Reading the interface of a minibinder for an HD domain protein

The starting design is a 79-residue minibinder that lays two helices and a loop against an HD domain-containing protein from Nitrososphaerota. All structures and binding effects here are computed, and however plausible, none has been measured.

Target: MDKIRQAHDVMKSSHEGQFRDDKVTPYWTHPETVVKTLKLLGVTDHDIICAGYLHDVLEDTEYTSDKIQENFGDRVLSIVNELTFDDDITDEQYWEGCQSMSTDAKWVKVADILTNLGDSGDKSSHFITKRVEALKRLLCDLELYHTK

Starting design: QLIDFSKMSNKEIMKLFKKDDDAFDQYIDYSVKNGNSKISIDELPDDDEELEELVEDHEPLNIQVFIVIFFRLFLRSAR

On the binder's second helix, F24, I28 and V32 cover target L139, V132 and I128. On its fourth, I63, I67, V68 and F71 meet a leucine-rich surface that includes target L40, L41, L114 and L117. Between these helices, loop residue D42 forms a salt bridge with target K36. Replacements are always in the binder, and each variant is compared with the working design, the best so far.

Suppose V32I + L44V + F71Y were present. V32 rests on target I128, loop residue L44 grazes target L40, and F71 lies against target L41, W107 and L144. Would this be a poorer binder?

Result: No, it is predicted to be about as good, and the starting design stays. I32 and Y71 keep the same partners, while V44 settles against target L40. Conserving hydrophobic branches and an aromatic ring probably explains the tolerance.

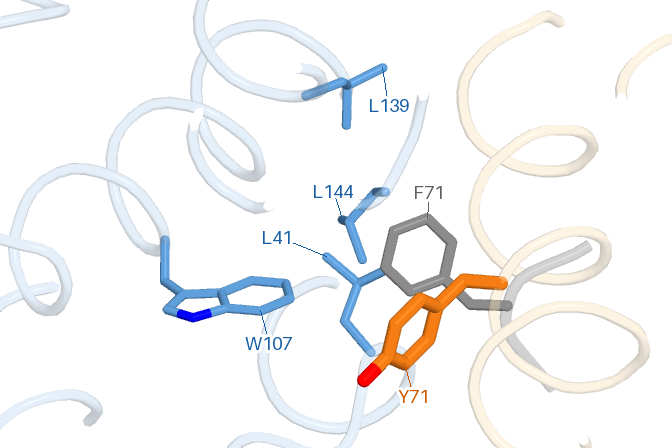
F71Y near target L41, W107 and L144, with the old side chain gray, the new one orange and target residues blue. Dashes in these pictures mark polar contacts in a single prediction; some don't hold up in repeat predictions, and the text doesn't count them.

How would you rate V32I + Q64E + I67L? V32 touches target I128. On the fourth helix, Q64 hydrogen-bonds to target T37 and T115, and both it and I67 contact target L114.

Result: Beneficial, by prediction, and this becomes the working design. The binder shifts. I32 and L67 keep their partners, and E64 lies against target L114, L117 and G118. Binder D42 gains a hydrogen bond to target T33, while F24 leaves target L139 and Y145 for K136. Since V32I appeared in a neutral variant, the fourth-helix pair is the likelier cause.

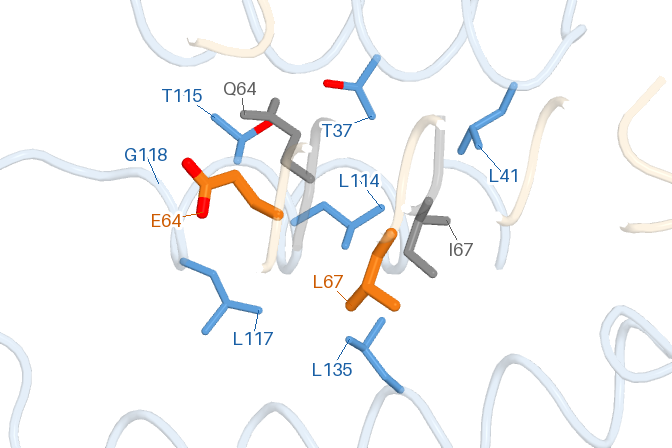
Q64E and I67L near target T37, L114, T115, L117 and G118.

What does F24D + L75R + A78V do to recognition of the target? F24 sits on target V132 and K136, L75 on target L144, and A78, in the tail, skims target L41 and W107.

Result: Predicted recognition suffers greatly, and no reliable binding arrangement emerges. Two hydrophobic contact residues become charged, and shielding such groups from water is probably costly.

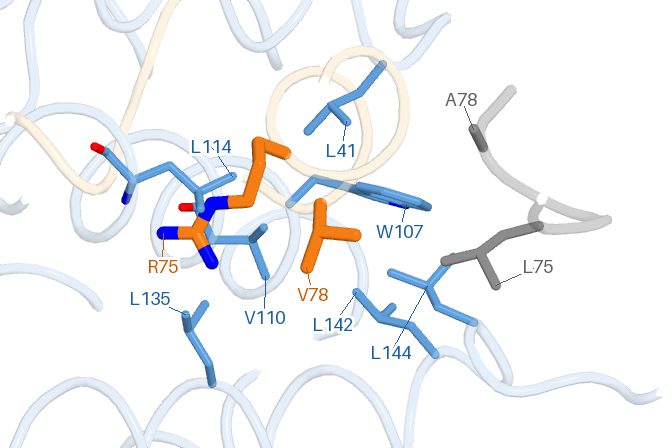
L75R and A78V, overlaid on the earlier pose, near target L41, W107 and L144.

Suppose we introduce I39K + I63V. Neither I39, in the loop, nor I63, on the fourth helix, now touches the target consistently. Would binding weaken?

Result: No, predicted binding is about the same, so the working design stands. K39 makes no lasting contact and V63 only brushes target L117, so little at the interface changes.

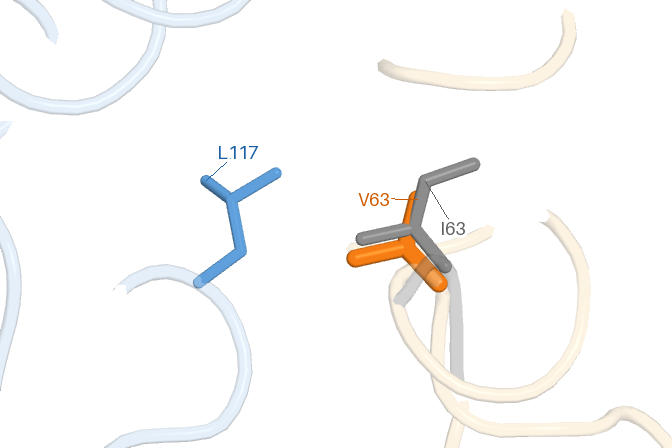
I63V near target L117.

How does I28E + D42S + V68I rate? I28 covers target V132, D42 hydrogen-bonds to target T33, and V68 fits against target L40 and L114.

Result: Very harmful, most likely, as the model finds no convincing complex. A carboxylate is a poor partner for valine, and the larger I68 might crowd its leucine neighbours, though the three effects cannot be separated.

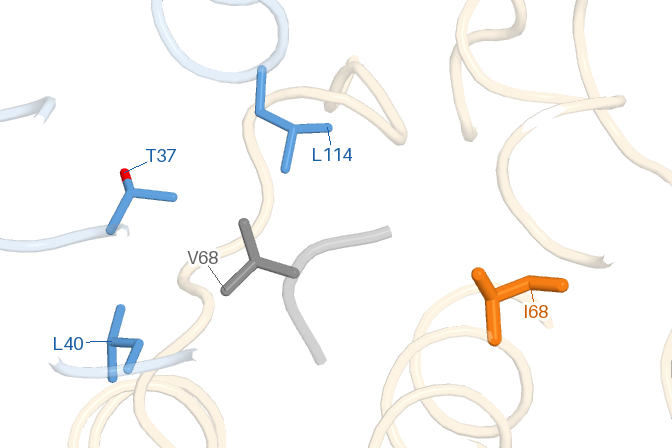
V68I, overlaid on the earlier pose, near target T37, L40 and L114.

Can you work out how K19M + I28Q + I41D affects recognition? K19, on the first helix, just reaches target K148. I28 contacts target V132, and loop residue I41 leans on target T33.

Result: Modelled recognition falls sharply, with no dependable placement. Two isoleucines at the interface turn polar, which plausibly sacrifices the benefit of burying their hydrocarbon surfaces.

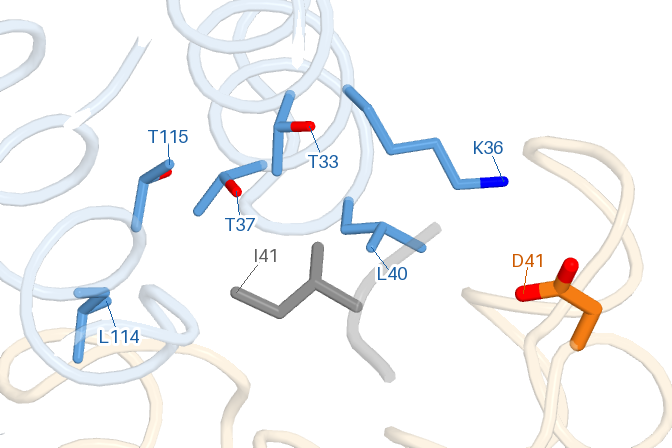
I41D, overlaid on the earlier pose, near target T33, K36 and L40.

Suppose the binder carried E12Q + D46E + L67F. E12 is clear of the target, D46 grazes target L40, and L67 rests on target L114. Would it bind less well?

Result: Yes, far less well, by prediction. Q12 and E46 make no regular contact, and F67 still meets target L114. The binder's loop trades target T33 for K36 and L40. The ring may be too bulky here, but the contacts do not explain so large a loss.

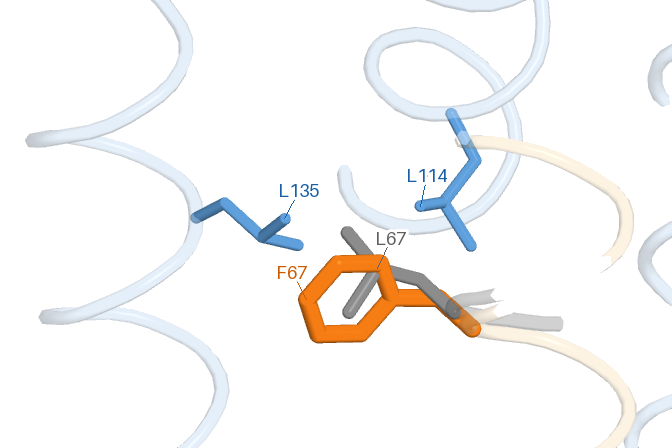
L67F near target L114 and L135.

What rating would you give F24L + D46Q + R76Y? F24 lies across target V132 and K136, D46 brushes target L40, and R76, in the tail, forms a salt bridge with target E143.

Result: Strongly harmful in the model, which cannot place the binder with confidence. Tyrosine cannot supply the salt bridge, and leucine lacks phenylalanine's broad face. Either could matter.

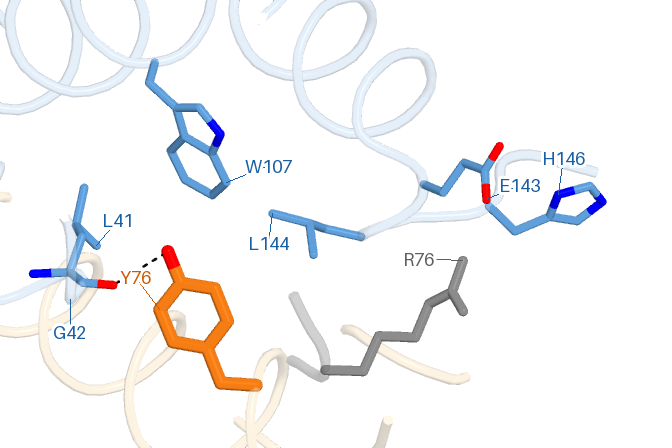
R76Y near target L41, E143 and L144.

How is recognition affected by I28V + R72K? I28 sits against target V132, and R72, on the fourth helix, hydrogen-bonds to the backbone of target L40.

Result: Recognition is expected to suffer badly. V28 still reaches target V132, but K72 loses the hydrogen bond, and the binder's loop gives up contacts with target T33 and K36. Arginine's longer reach and multiple donors may be needed, as may isoleucine's extra carbon.

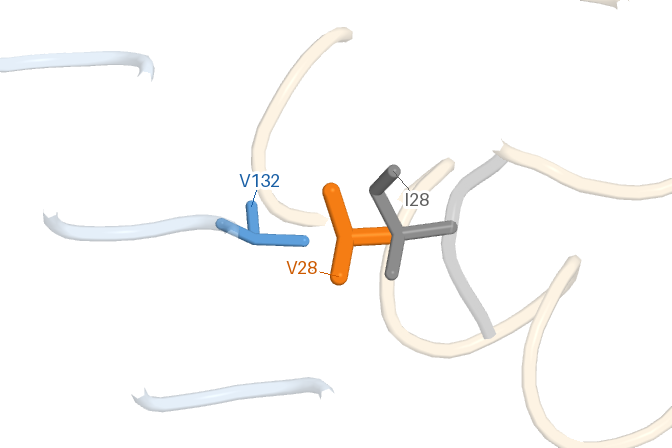
I28V near target V132.

Suppose D42N + L44S + A78M were present. D42 hydrogen-bonds to target T33. L44 touches target L40 and bonds through its backbone to target K36, while A78 skims target L41. Would this be a poorer binder?

Result: Yes, a much poorer one is predicted, with no settled pose. Valine was tolerated at 44, so serine may offer too little hydrophobic surface. Lost charge at 42 or added bulk at 78 could also contribute.

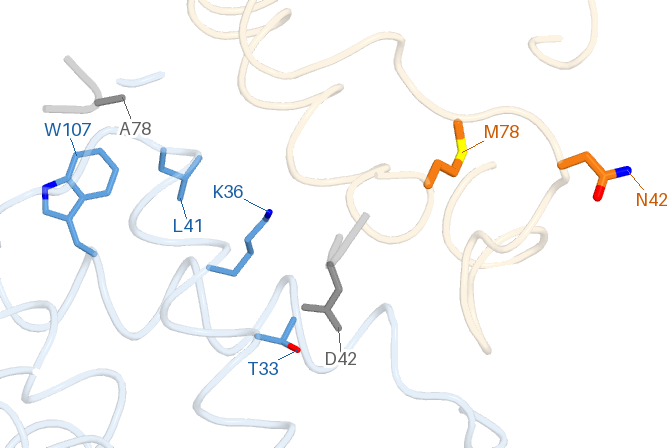
A78M and D42N, overlaid on the earlier pose, near target T33, K36, L41 and W107.

How would you judge E64Q + F70Y? E64 lies along target L114, L117 and G118, while F70, on the same helix, has no persistent contact.

Result: Harmful, most likely. The binder shifts, Q64 retains only target G118, and Y70 stays out of contact. This suggests that glutamate seats the helix better than its neutral counterpart, although F70Y could act through the binder's own fold.

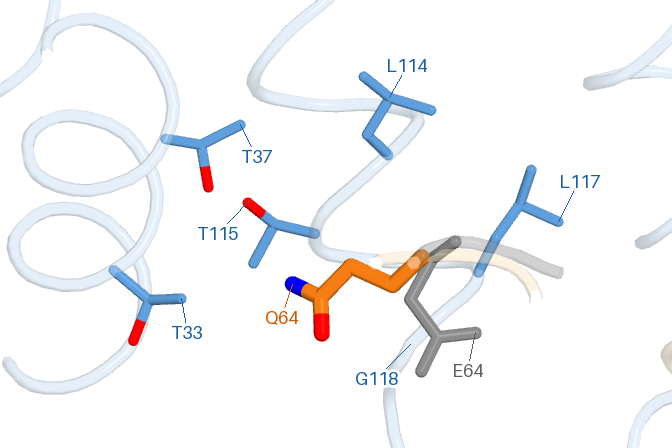
E64Q near target L114, L117 and G118.

What happens to recognition with I32V + E64K + A78L? I32 covers target I128, E64 contacts target L114, L117 and G118, and A78 lightly touches target L41 and W107.

Result: Computed recognition drops steeply, leaving no trustworthy pose. Valine served at 32 in the starting design, so suspicion falls on the charge reversal at 64 or the larger residue at 78.

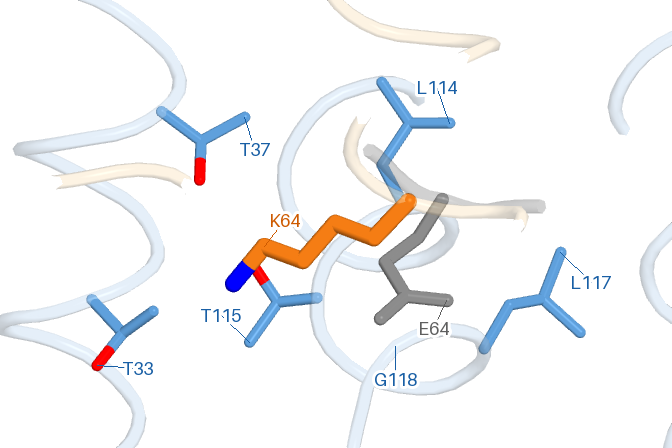
E64K near target T37, L114, T115 and G118.

Suppose we make D42N + E64Y. D42 bonds to target T33, and E64 sits by target L114, L117 and G118. Would binding weaken?

Result: Yes, greatly, according to the prediction. N42 hydrogen-bonds to target K36, and Y64 bonds to target T37 while pressing on L114, T115 and G118. However, the binder moves, and its L44 loses the backbone bond to target K36. New contacts may not compensate for a displaced pose and two lost negative charges.

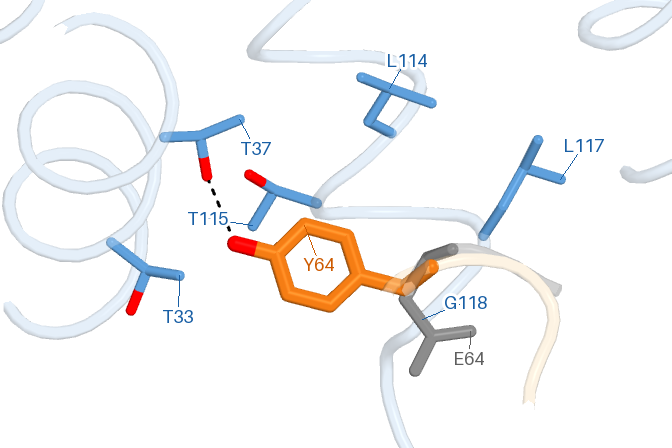
E64Y near target T37, L114, T115 and G118.

How does K15E + H58D + I63V rate? K15 is on the first helix, H58 in a loop and I63 on the fourth helix, and none holds a steady contact with the target.

Result: Beneficial, most likely, and all three are carried forward. Only V63 touches the target, lightly, at L117. The pose shifts, so that binder F17 gains a backbone hydrogen bond to target Y145 and D21 meets target K148, while F71 leaves target L41 and L114. I63V was in a neutral variant earlier, so the added negative charge may be responsible, perhaps by complementing the target's lysines at a distance.

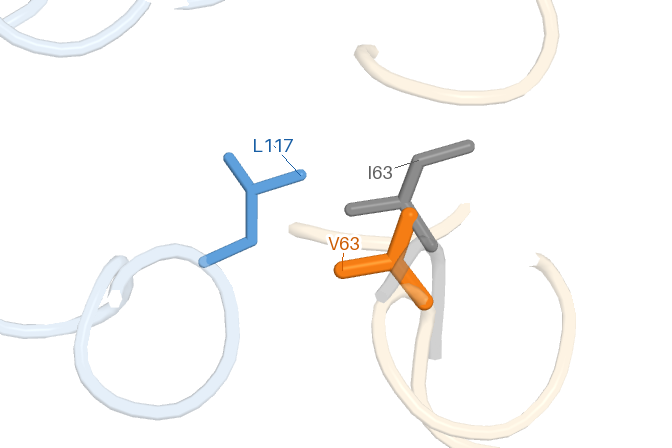
I63V near target L117.

How does recognition respond to D42S + E64L? D42 hydrogen-bonds to target T33, and E64 now rests on target L117 and G118.

Result: Recognition suffers in the model. S42 touches target K36 without the old hydrogen bond, and L64 contacts target L114 and T115. Binder V68 loses target L114, though other hydrophobic contacts form. Leucine cannot hydrogen-bond to the nearby threonines, and two acids are again removed, which may outweigh the packing.

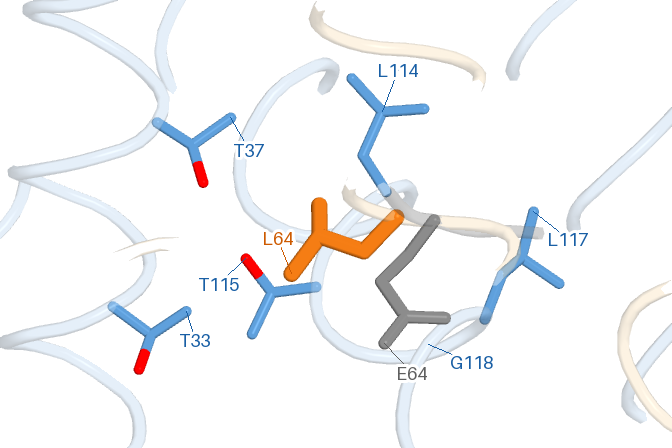
E64L near target L114, T115, L117 and G118.

Suppose D29L + S31A were present. Both positions are on the second helix, and neither currently has a stable target contact. Would this be a poorer binder?

Result: No, a better one is predicted, and it becomes the working design. L29 grazes target I128, and A31 makes no lasting contact. Binder F24 gains target L135, I41 gains target L40, and N62 bonds to the backbone of target G118, although D42 releases target T33. Leucine and alanine favor helices more than aspartate and serine do, so a steadier helix is a plausible reason.

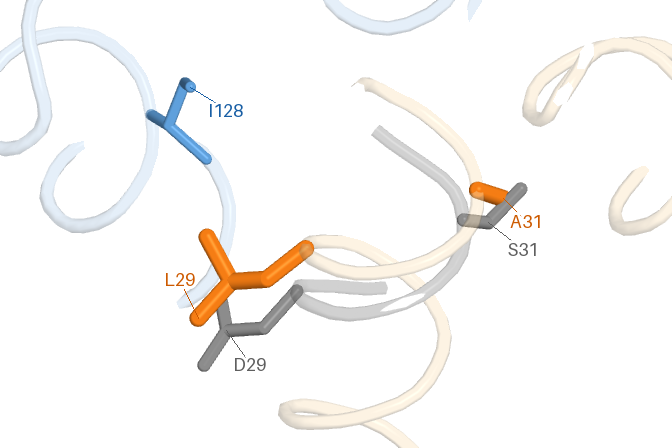
D29L and S31A near target I128.

How would you rate D21N + L44D + V63K? D21, on the second helix, forms a salt bridge with target K136. L44 contacts target K36 and L40, and V63 now rests on target L117.

Result: Very harmful, by prediction, with no credible pose. The variant removes a salt-bridging charge and puts charges against two target leucines, any of which could disrupt the interface.

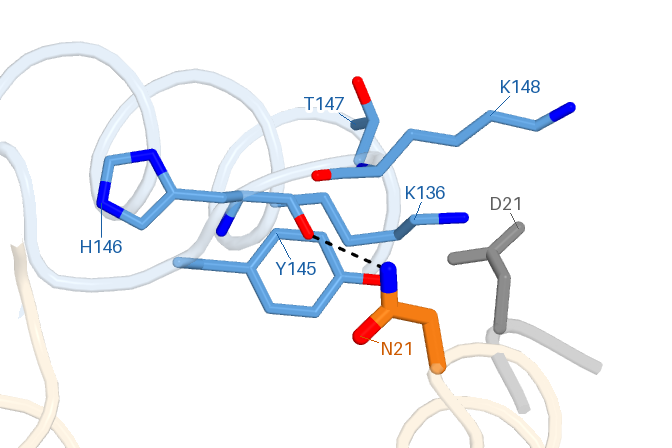
D21N near target K136, T147 and K148.

The best design overall carries K15E + D29L + S31A + V32I + H58D + I63V + Q64E + I67L. Its predicted binding is far better than the starting design's, and its interface is modelled with confidence.

Final design: QLIDFSKMSNKEIMELFKKDDDAFDQYILYAIKNGNSKISIDELPDDDEELEELVEDDEPLNVEVFLVIFFRLFLRSAR

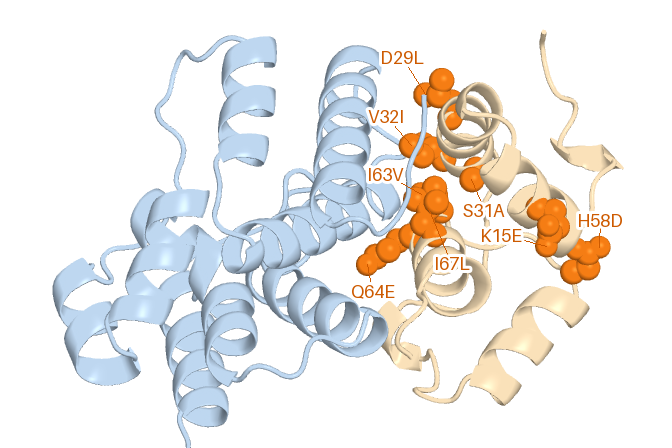
The final complex, with the target pale blue, the binder pale orange and side chains that differ from the start as orange spheres.

The predictions favor a hydrophobic interface with well-placed polar contacts. On the binder's second helix, they favor aromatic F24 against target L135, K136 and Y145, isoleucines at 28 and 32 against target V132 and I128, and acids at 21 and 25 pairing with target K136. In the loop, hydrophobic residues at 41 and 44 cover target L40. On the fourth helix, modest aliphatic side chains at 63, 67 and 68 meet target L117, L114 and L40, while F70, F71 and L75 gather around target Y145. Glutamate is favored at 64, where it ends up hydrogen-bonding to target T37 and T115, and arginines at 72 and 76 bond to the backbone of target L40 and L41. Helix-forming residues appear useful at 29 and 31.

The predictions disfavor polar or charged replacements at 24, 28, 41, 44 and 75, smaller residues at 24 and 28, extra bulk at 67 or 78, and loss of the acids at 42 and 64. Because replacements always come in groups, each of these preferences remains an inference.